User: The target is Holliday junction resolvase from Veillonella: MIKIKLDLEYPSLNEYIQAERSNRYKGAKLKKDYTEATQLMVARYRGAVKSKADIHFEWHTSRRVDPDNLDFARKFILDGLVRAGVLIDDNQAYIGRLSSEVVKDKQGYVIVMIKEQGYDVK
The starting design is a 65-residue minibinder: DEIEEEEDGFSFSTIEELIEAIRELLRKIKEFAKNDDEHSRQFIRVYAKALIKALKELIRRLESQ

Predicted complex (target, then binder):
């Protein structure tokens, strides 16, 4: 099981939409910035996940969290994991269960827990 | 369970890649520093923490010779 702390407060869907409406270059930059930062933060785990895995997201935030925001931000993290080579791909062959929980915290960050579905002997 | 890097061959290229990563991290920090807002400071913090890790790794490799 891999446990990664992403010390970054990811944008809401509304923040992304506002950036895109303001200037399409700002929307693209926002997406690039968060994806690249995620890729950087997980780079040490390159090659760590070789088969279908369950991924749990523990979202720490003081903000109200709508389901759409969780789904939106999760995409940045999955893209970053794939770009870094932590996950081979983010399709049905390599992604099992995706789950989330929200933890009230004055600091905004995410704990990502990845566990391969393989046959574990316990 | 142990992940091995290439210890004996091409250690200079590995250190050189690490140095290039350090240069890239500094370039990203400089880019975000052009904007003085809370958004940019968040990214500076992320890249600065990565820079610290990269420098510690550089020291570790030099000391493990």
């Amino acid at each position: 099981m891999i446990k990664i702390k992403l010390d970054l407060e990811y944008p809401s869907l509304n923040e992304y939409i506002q950036a895109e409406r303001s200037n399409r270059y700002k929307g693209a930059k926002l997406k690039k910035d968060y994806t690249e930062a995620t890729q950087l933060m997980v780079a040490r785990y390159r090659g760590a996940v070789k088969s279908k895995a369950d991924i749990h997201f523990e979202w720490h935030t003081s903000r109200r969290v709508d389901p759409d925001n969780l789904d939106f931000a999760r995409k940045f993290i999955l893209d970053g994991l794939v770009r870094a080579g932590v996950l081979i791909d983010d399709n049905q062959a390599y992604i099992g269960r995706l789950s989330s929980e929200v933890v009230k915290d004055k600091q905004g960050y995410v704990i990502v827990m990845i566990k391969e579905q393989g046959y574990d002997v316990k | 369970d142990e992940i091995e890097e290439e210890e004996d061959g091409f250690s200079f290229s590995t250190i050189e890649e690490l140095i290039e990563a350090i240069r890239e991290l500094l370039r990203k920090i400089k880019e975000f520093a052009k904007n003085d807002d809370e958004h940019s400071r968040q990214f500076i913090r992320v890249y600065a923490k990565a820079l610290i890790k990269a420098l510690k790794e550089l020291i570790r490799r030099l000391e493990s010779q």
How does it sit?

Advisor: All structures and binding outcomes here are computed, and none has been measured. The binder's first helix sets Leu25, Lys28 and Phe32 against target Leu40, Glu36 and Asp33. Its second lays Phe43, Val46, Tyr47 and Ala50 along the same target helix, while Gln42 and Lys49 reach a neighbouring target loop.

User: How does predicted affinity change with Y47A?

Advisor: It falls sharply. Binder Tyr47 rests against target Leu40, and with alanine no reliable binding arrangement emerges, possibly because a methyl group covers too little surface.

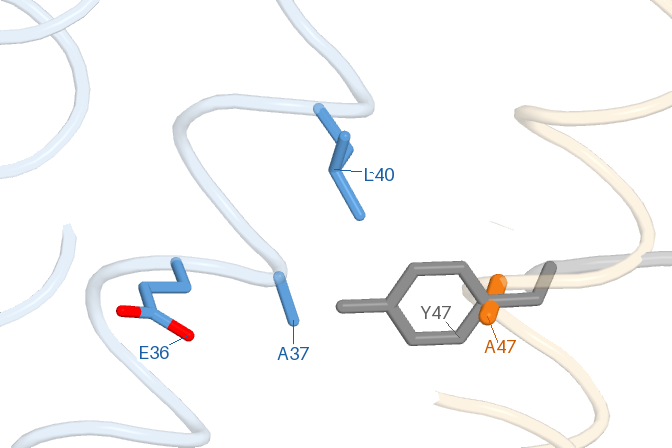
Y47A near target Glu36, Ala37 and Leu40, with the old side chain gray, the new one orange and target residues blue. Only one of the repeated predictions is pictured each time, with dashes for its possible hydrogen bonds; the text follows the consensus of the predictions, so the two can differ.

User: How does F43Y fare against the working design?

Advisor: Far worse, by prediction. Binder Phe43 nestles among target Leu8, Asp33, Tyr34 and Ala37, while the tyrosine candidate cannot be placed with confidence. Its added hydroxyl may be hard to accommodate.

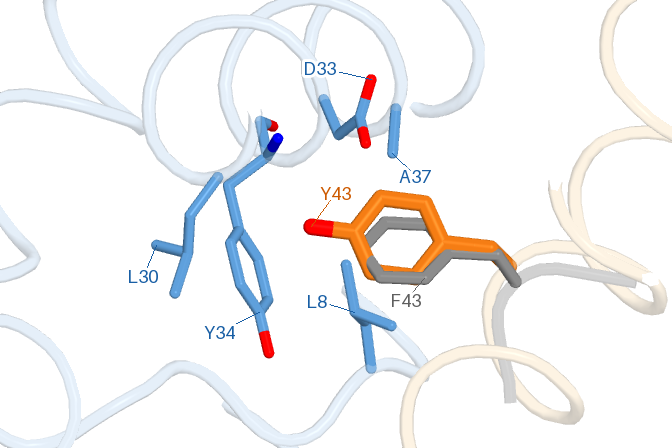
F43Y beside target Leu8, Asp33, Tyr34 and Ala37.

User: Q42N with A50L: tighter, looser or the same?

Advisor: About the same, as modelled. The shorter Asn42 gives up hydrogen bonds to target Tyr34 and the Glu9 backbone, while Leu50 reaches target Met41 as well as Leu40. The binder shifts, and gains may offset losses.

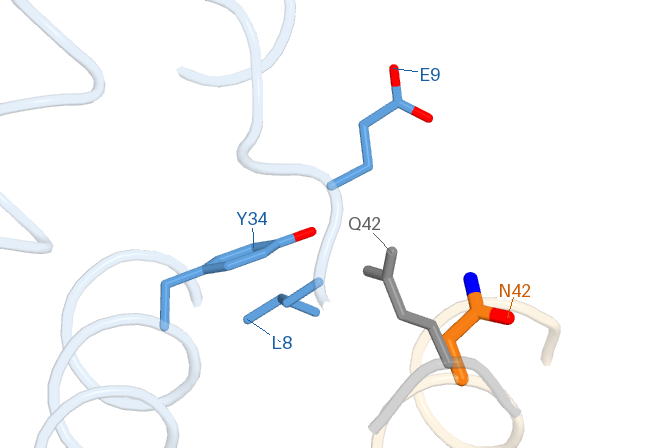
Q42N beside target Leu8, Glu9 and Tyr34.

User: Does Y47T sacrifice binding strength?

Advisor: No, predicted strength is roughly preserved. Threonine only grazes target Leu40, but binder His39 and Arg45 gain hydrogen bonds to target Tyr34 and the Asp7 backbone. The ring seems dispensable, despite the alanine result.

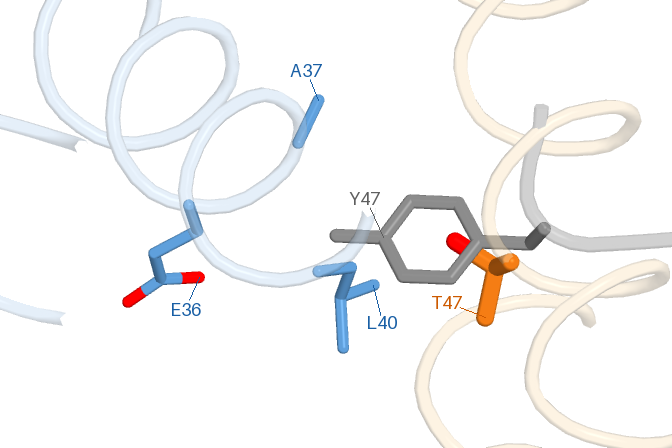
Y47T beside target Glu36, Ala37 and Leu40.

User: Summarise the consequence of Q42A with Y47I.

Advisor: Essentially unaltered predicted binding. Ala42 loses glutamine's hydrogen bonds and Ile47 hardly reaches target Leu40. The binder moves and its Val46 meets target Ala37, perhaps compensating. The starting sequence remains the working design.

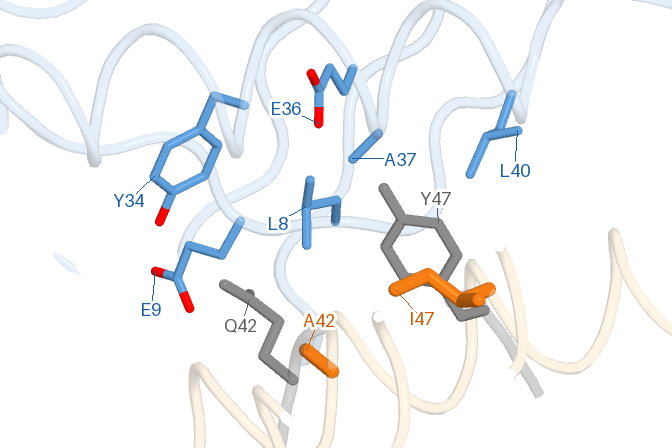
Q42A and Y47I near target Leu8, Glu9, Tyr34 and Leu40.

User: What happens to predicted affinity with F43L?

Advisor: It rises, and this candidate becomes the working design. Of phenylalanine's partners, leucine keeps only target Asp33. However, binder His39 gains contact with target Leu30 and a hydrogen bond to Tyr34, and binder Tyr47 meets target Ala37. A smaller hydrophobic side chain may let its neighbours settle.

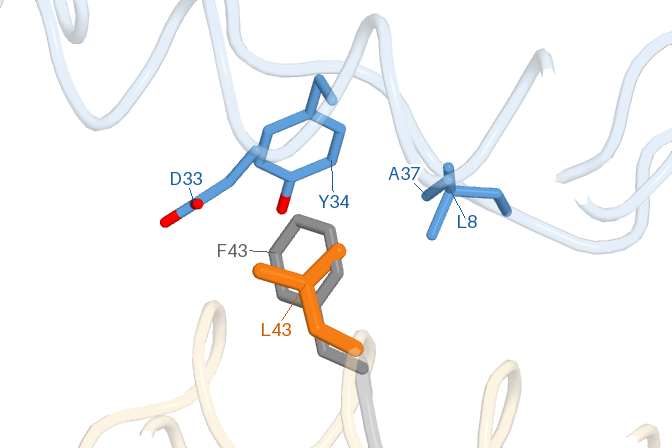
F43L beside target Leu8, Asp33, Tyr34 and Ala37.

User: How does F10R with V46G compare?

Advisor: It is predicted to fare better, and both substitutions carry forward. In the binder's loop, Phe10 has no lasting partner, whereas Arg10 lies against target Tyr45 and Ala48. Gly46 largely gives up valine's contact with target Met41. The binder repositions, bringing its Phe12 onto target Ala43 and Arg44. Neither substitution can be credited alone.

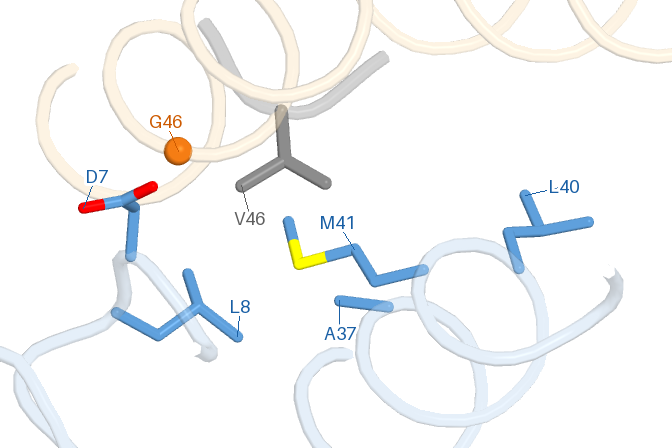
V46G near target Asp7, Leu8 and Met41.

User: What is the verdict on G46I with Y47W?

Advisor: Much looser in the prediction, with no dependable arrangement. In the working design, Gly46 skims target Asp7, Leu8 and Met41, and binder Tyr47 hydrogen-bonds to the target's Ala37 backbone. Enlarging both may crowd the interface.

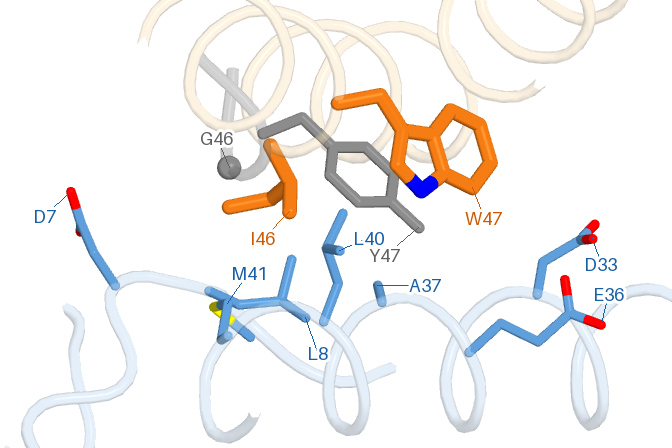
G46I and Y47W near target Leu8, Ala37, Leu40 and Met41.

User: Does K53N sacrifice strength?

Advisor: Yes, predicted strength drops. Lys53, on the binder's second helix, forms a salt bridge with target Asp7 and a hydrogen bond to the target's Lys5 backbone. Asparagine makes neither, probably because it is short and neutral.

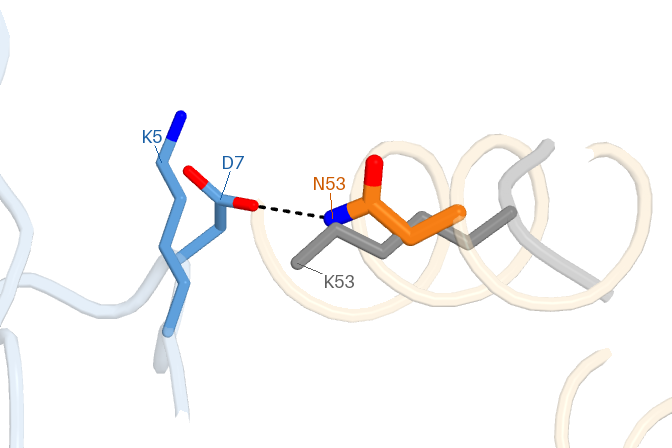
K53N beside target Lys5 and Asp7.

User: Sum up the effect of D8M with H39Y.

Advisor: Predicted binding is little altered, and neither is kept. Tyr39 reproduces histidine's contacts with target Leu30, Asp33 and Tyr34, including the Asp33 hydrogen bond, so either polar ring seems to suit. Binder loop position 8 goes from glancing contacts to none that persist.

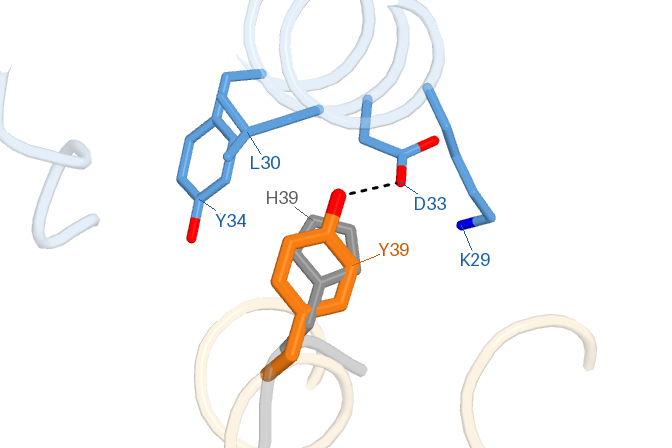
H39Y beside target Leu30, Asp33 and Tyr34.

User: Describe the affinity change from L43T with K49R.

Advisor: Predicted affinity falls steeply. Binder Leu43 touches target Asp33 and Tyr34, and binder Lys49 touches target Asp7, but the candidate has no trustworthy placement. Threonine may be too small or polar here, though arginine could also be responsible.

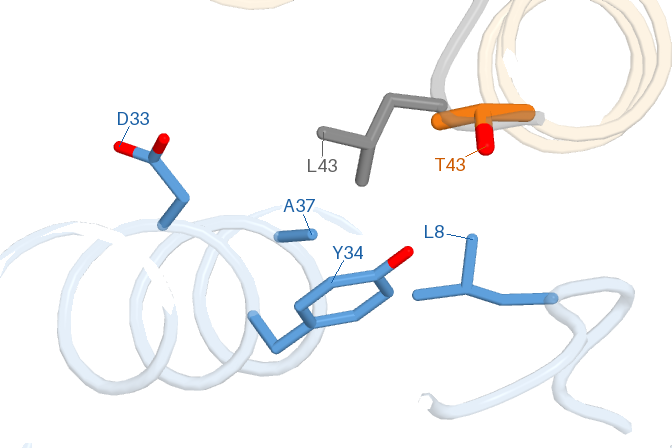
L43T beside target Leu8, Asp33, Tyr34 and Ala37.

User: How does K53D fare?

Advisor: Worse, as computed. The salt bridge to target Asp7 gives way to two neighbouring negative charges, which presumably repel. The binder shifts, and its Arg10 leaves target Tyr45 and Ala48.

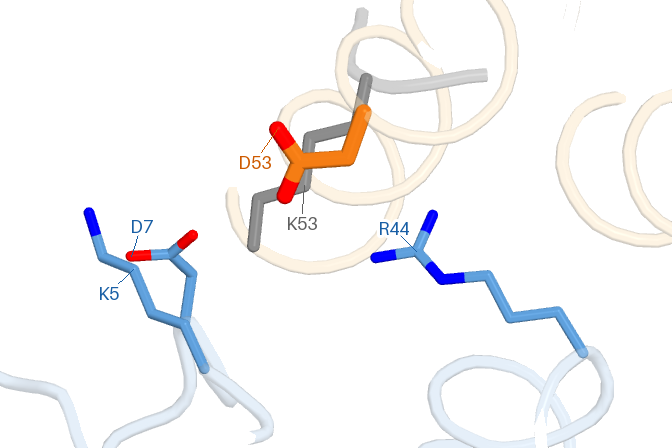
K53D near target Lys5, Asp7 and Arg44.

User: Is K53S tighter, looser or the same?

Advisor: Looser, by prediction. Serine merely brushes target Arg44 and loses both of lysine's polar contacts. Together with asparagine and aspartate, this suggests that the position benefits from lysine's reach and charge.

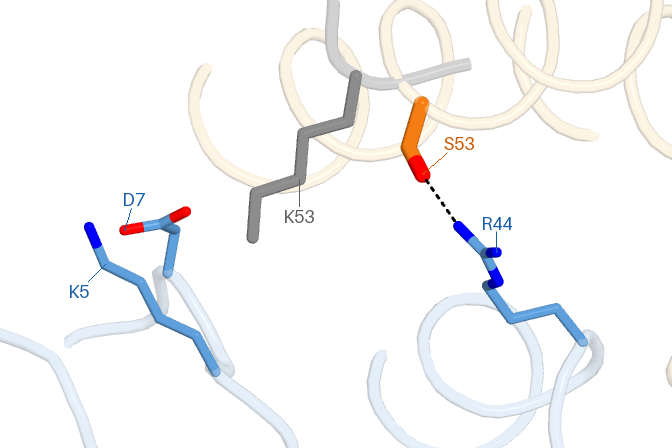
K53S near target Lys5, Asp7 and Arg44.

User: Does G46E with K53R sacrifice strength?

Advisor: Yes, the predicted loss is large. Glu46 reaches target Met41 but brings negative charge near target Asp7. The binder shifts, and its Arg53, although positive, finds no stable partner in place of lysine's. Either substitution could contribute.

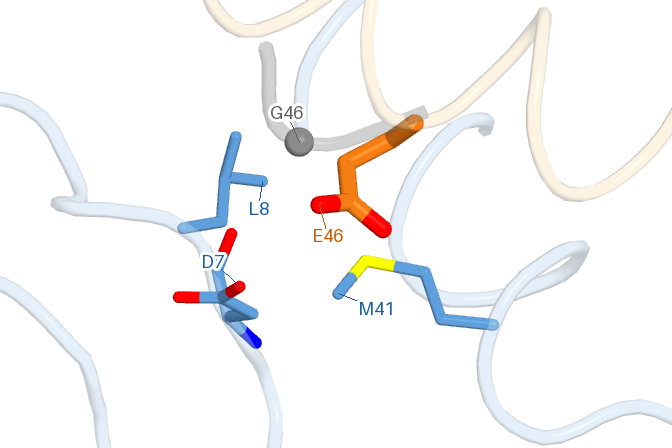
G46E beside target Asp7, Leu8 and Met41.

User: Summarise what G46Y does to binding.

Advisor: Greatly reduced predicted binding. Unlike glycine, tyrosine presses against target Leu8, Ala37, Leu40 and Met41, but the binder moves and its Arg10 and Phe12 lose contacts. Bulk here seems to buy local packing at the loop's expense.

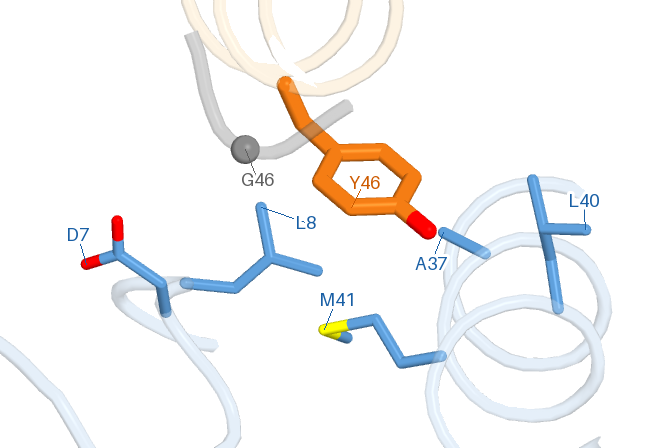
G46Y beside target Leu8, Ala37, Leu40 and Met41.

User: How does affinity respond to K28E with H39V?

Advisor: It is predicted to fall a long way. Glu28 loses lysine's salt bridge to target Glu36, while Val39 loses histidine's hydrogen bond to target Asp33 and most of its packing. Both remove partners for acidic target residues, so their effects cannot be separated.

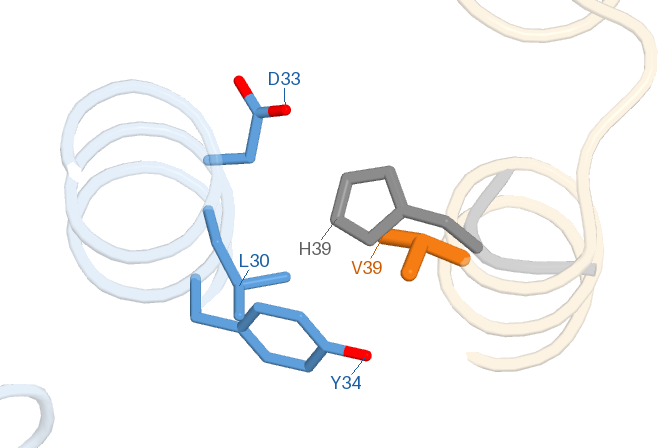
H39V beside target Leu30, Asp33 and Tyr34.

User: How does E4D with L25F fare?

Advisor: Better in the prediction, and both are kept. Binder Leu25 scarcely reaches target Leu40 in the working design, whereas Phe25 covers both Leu40 and Met41. Binder loop position 4 has no lasting contact before or after. The larger hydrophobic ring is a plausible explanation, though it is not tested alone.

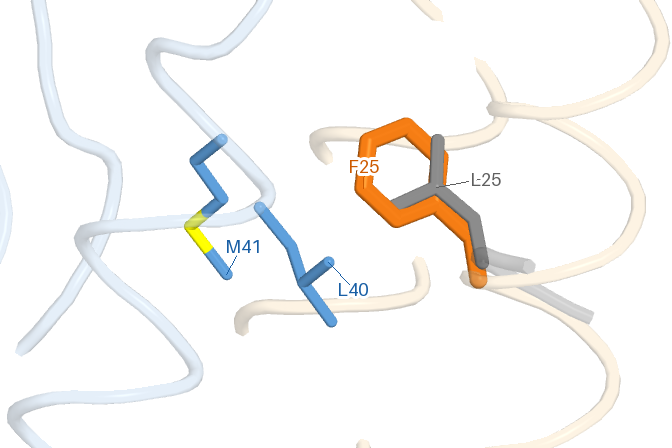
L25F beside target Leu40 and Met41.

User: Which design is best overall?

Advisor: The one carrying E4D, F10R, L25F, F43L and V46G: DEIDEEEDGRSFSTIEELIEAIREFLRKIKEFAKNDDEHSRQLIRGYAKALIKALKELIRRLESQ
It is predicted to bind far better than the start, with a confidently modelled interface.

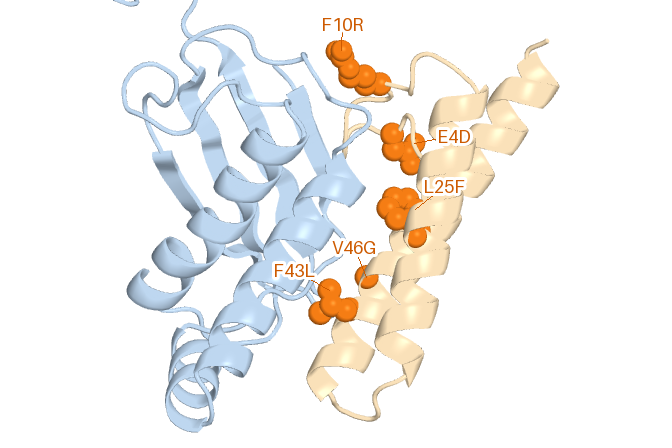
The whole final complex, with the target pale blue, the binder pale orange and side chains that differ from the start as orange spheres.

User: What does this target want from a binder?

Advisor: The predictions favor hydrophobic cover for target Leu40 and Met41, supplied by binder Phe25, Tyr47 and Ala50. Threonine or isoleucine is tolerated at 47 in early candidates, but alanine is not. At binder position 43 they favor leucine over aromatic rings. They also favor Gly46 paired with Arg10, with the binder's loop lying along target Ala43 to Ala48.

Around that patch, they favor partners for the target's acids: binder Lys53 for Asp7, Lys28 for Glu36, and a hydrogen-bonding ring at 39 for Asp33, though the last two rest on paired substitutions. They argue against bulk or negative charge at 46 and short side chains at 53. Extra contacts at one position appear to be a poor trade when they displace the rest of the binder.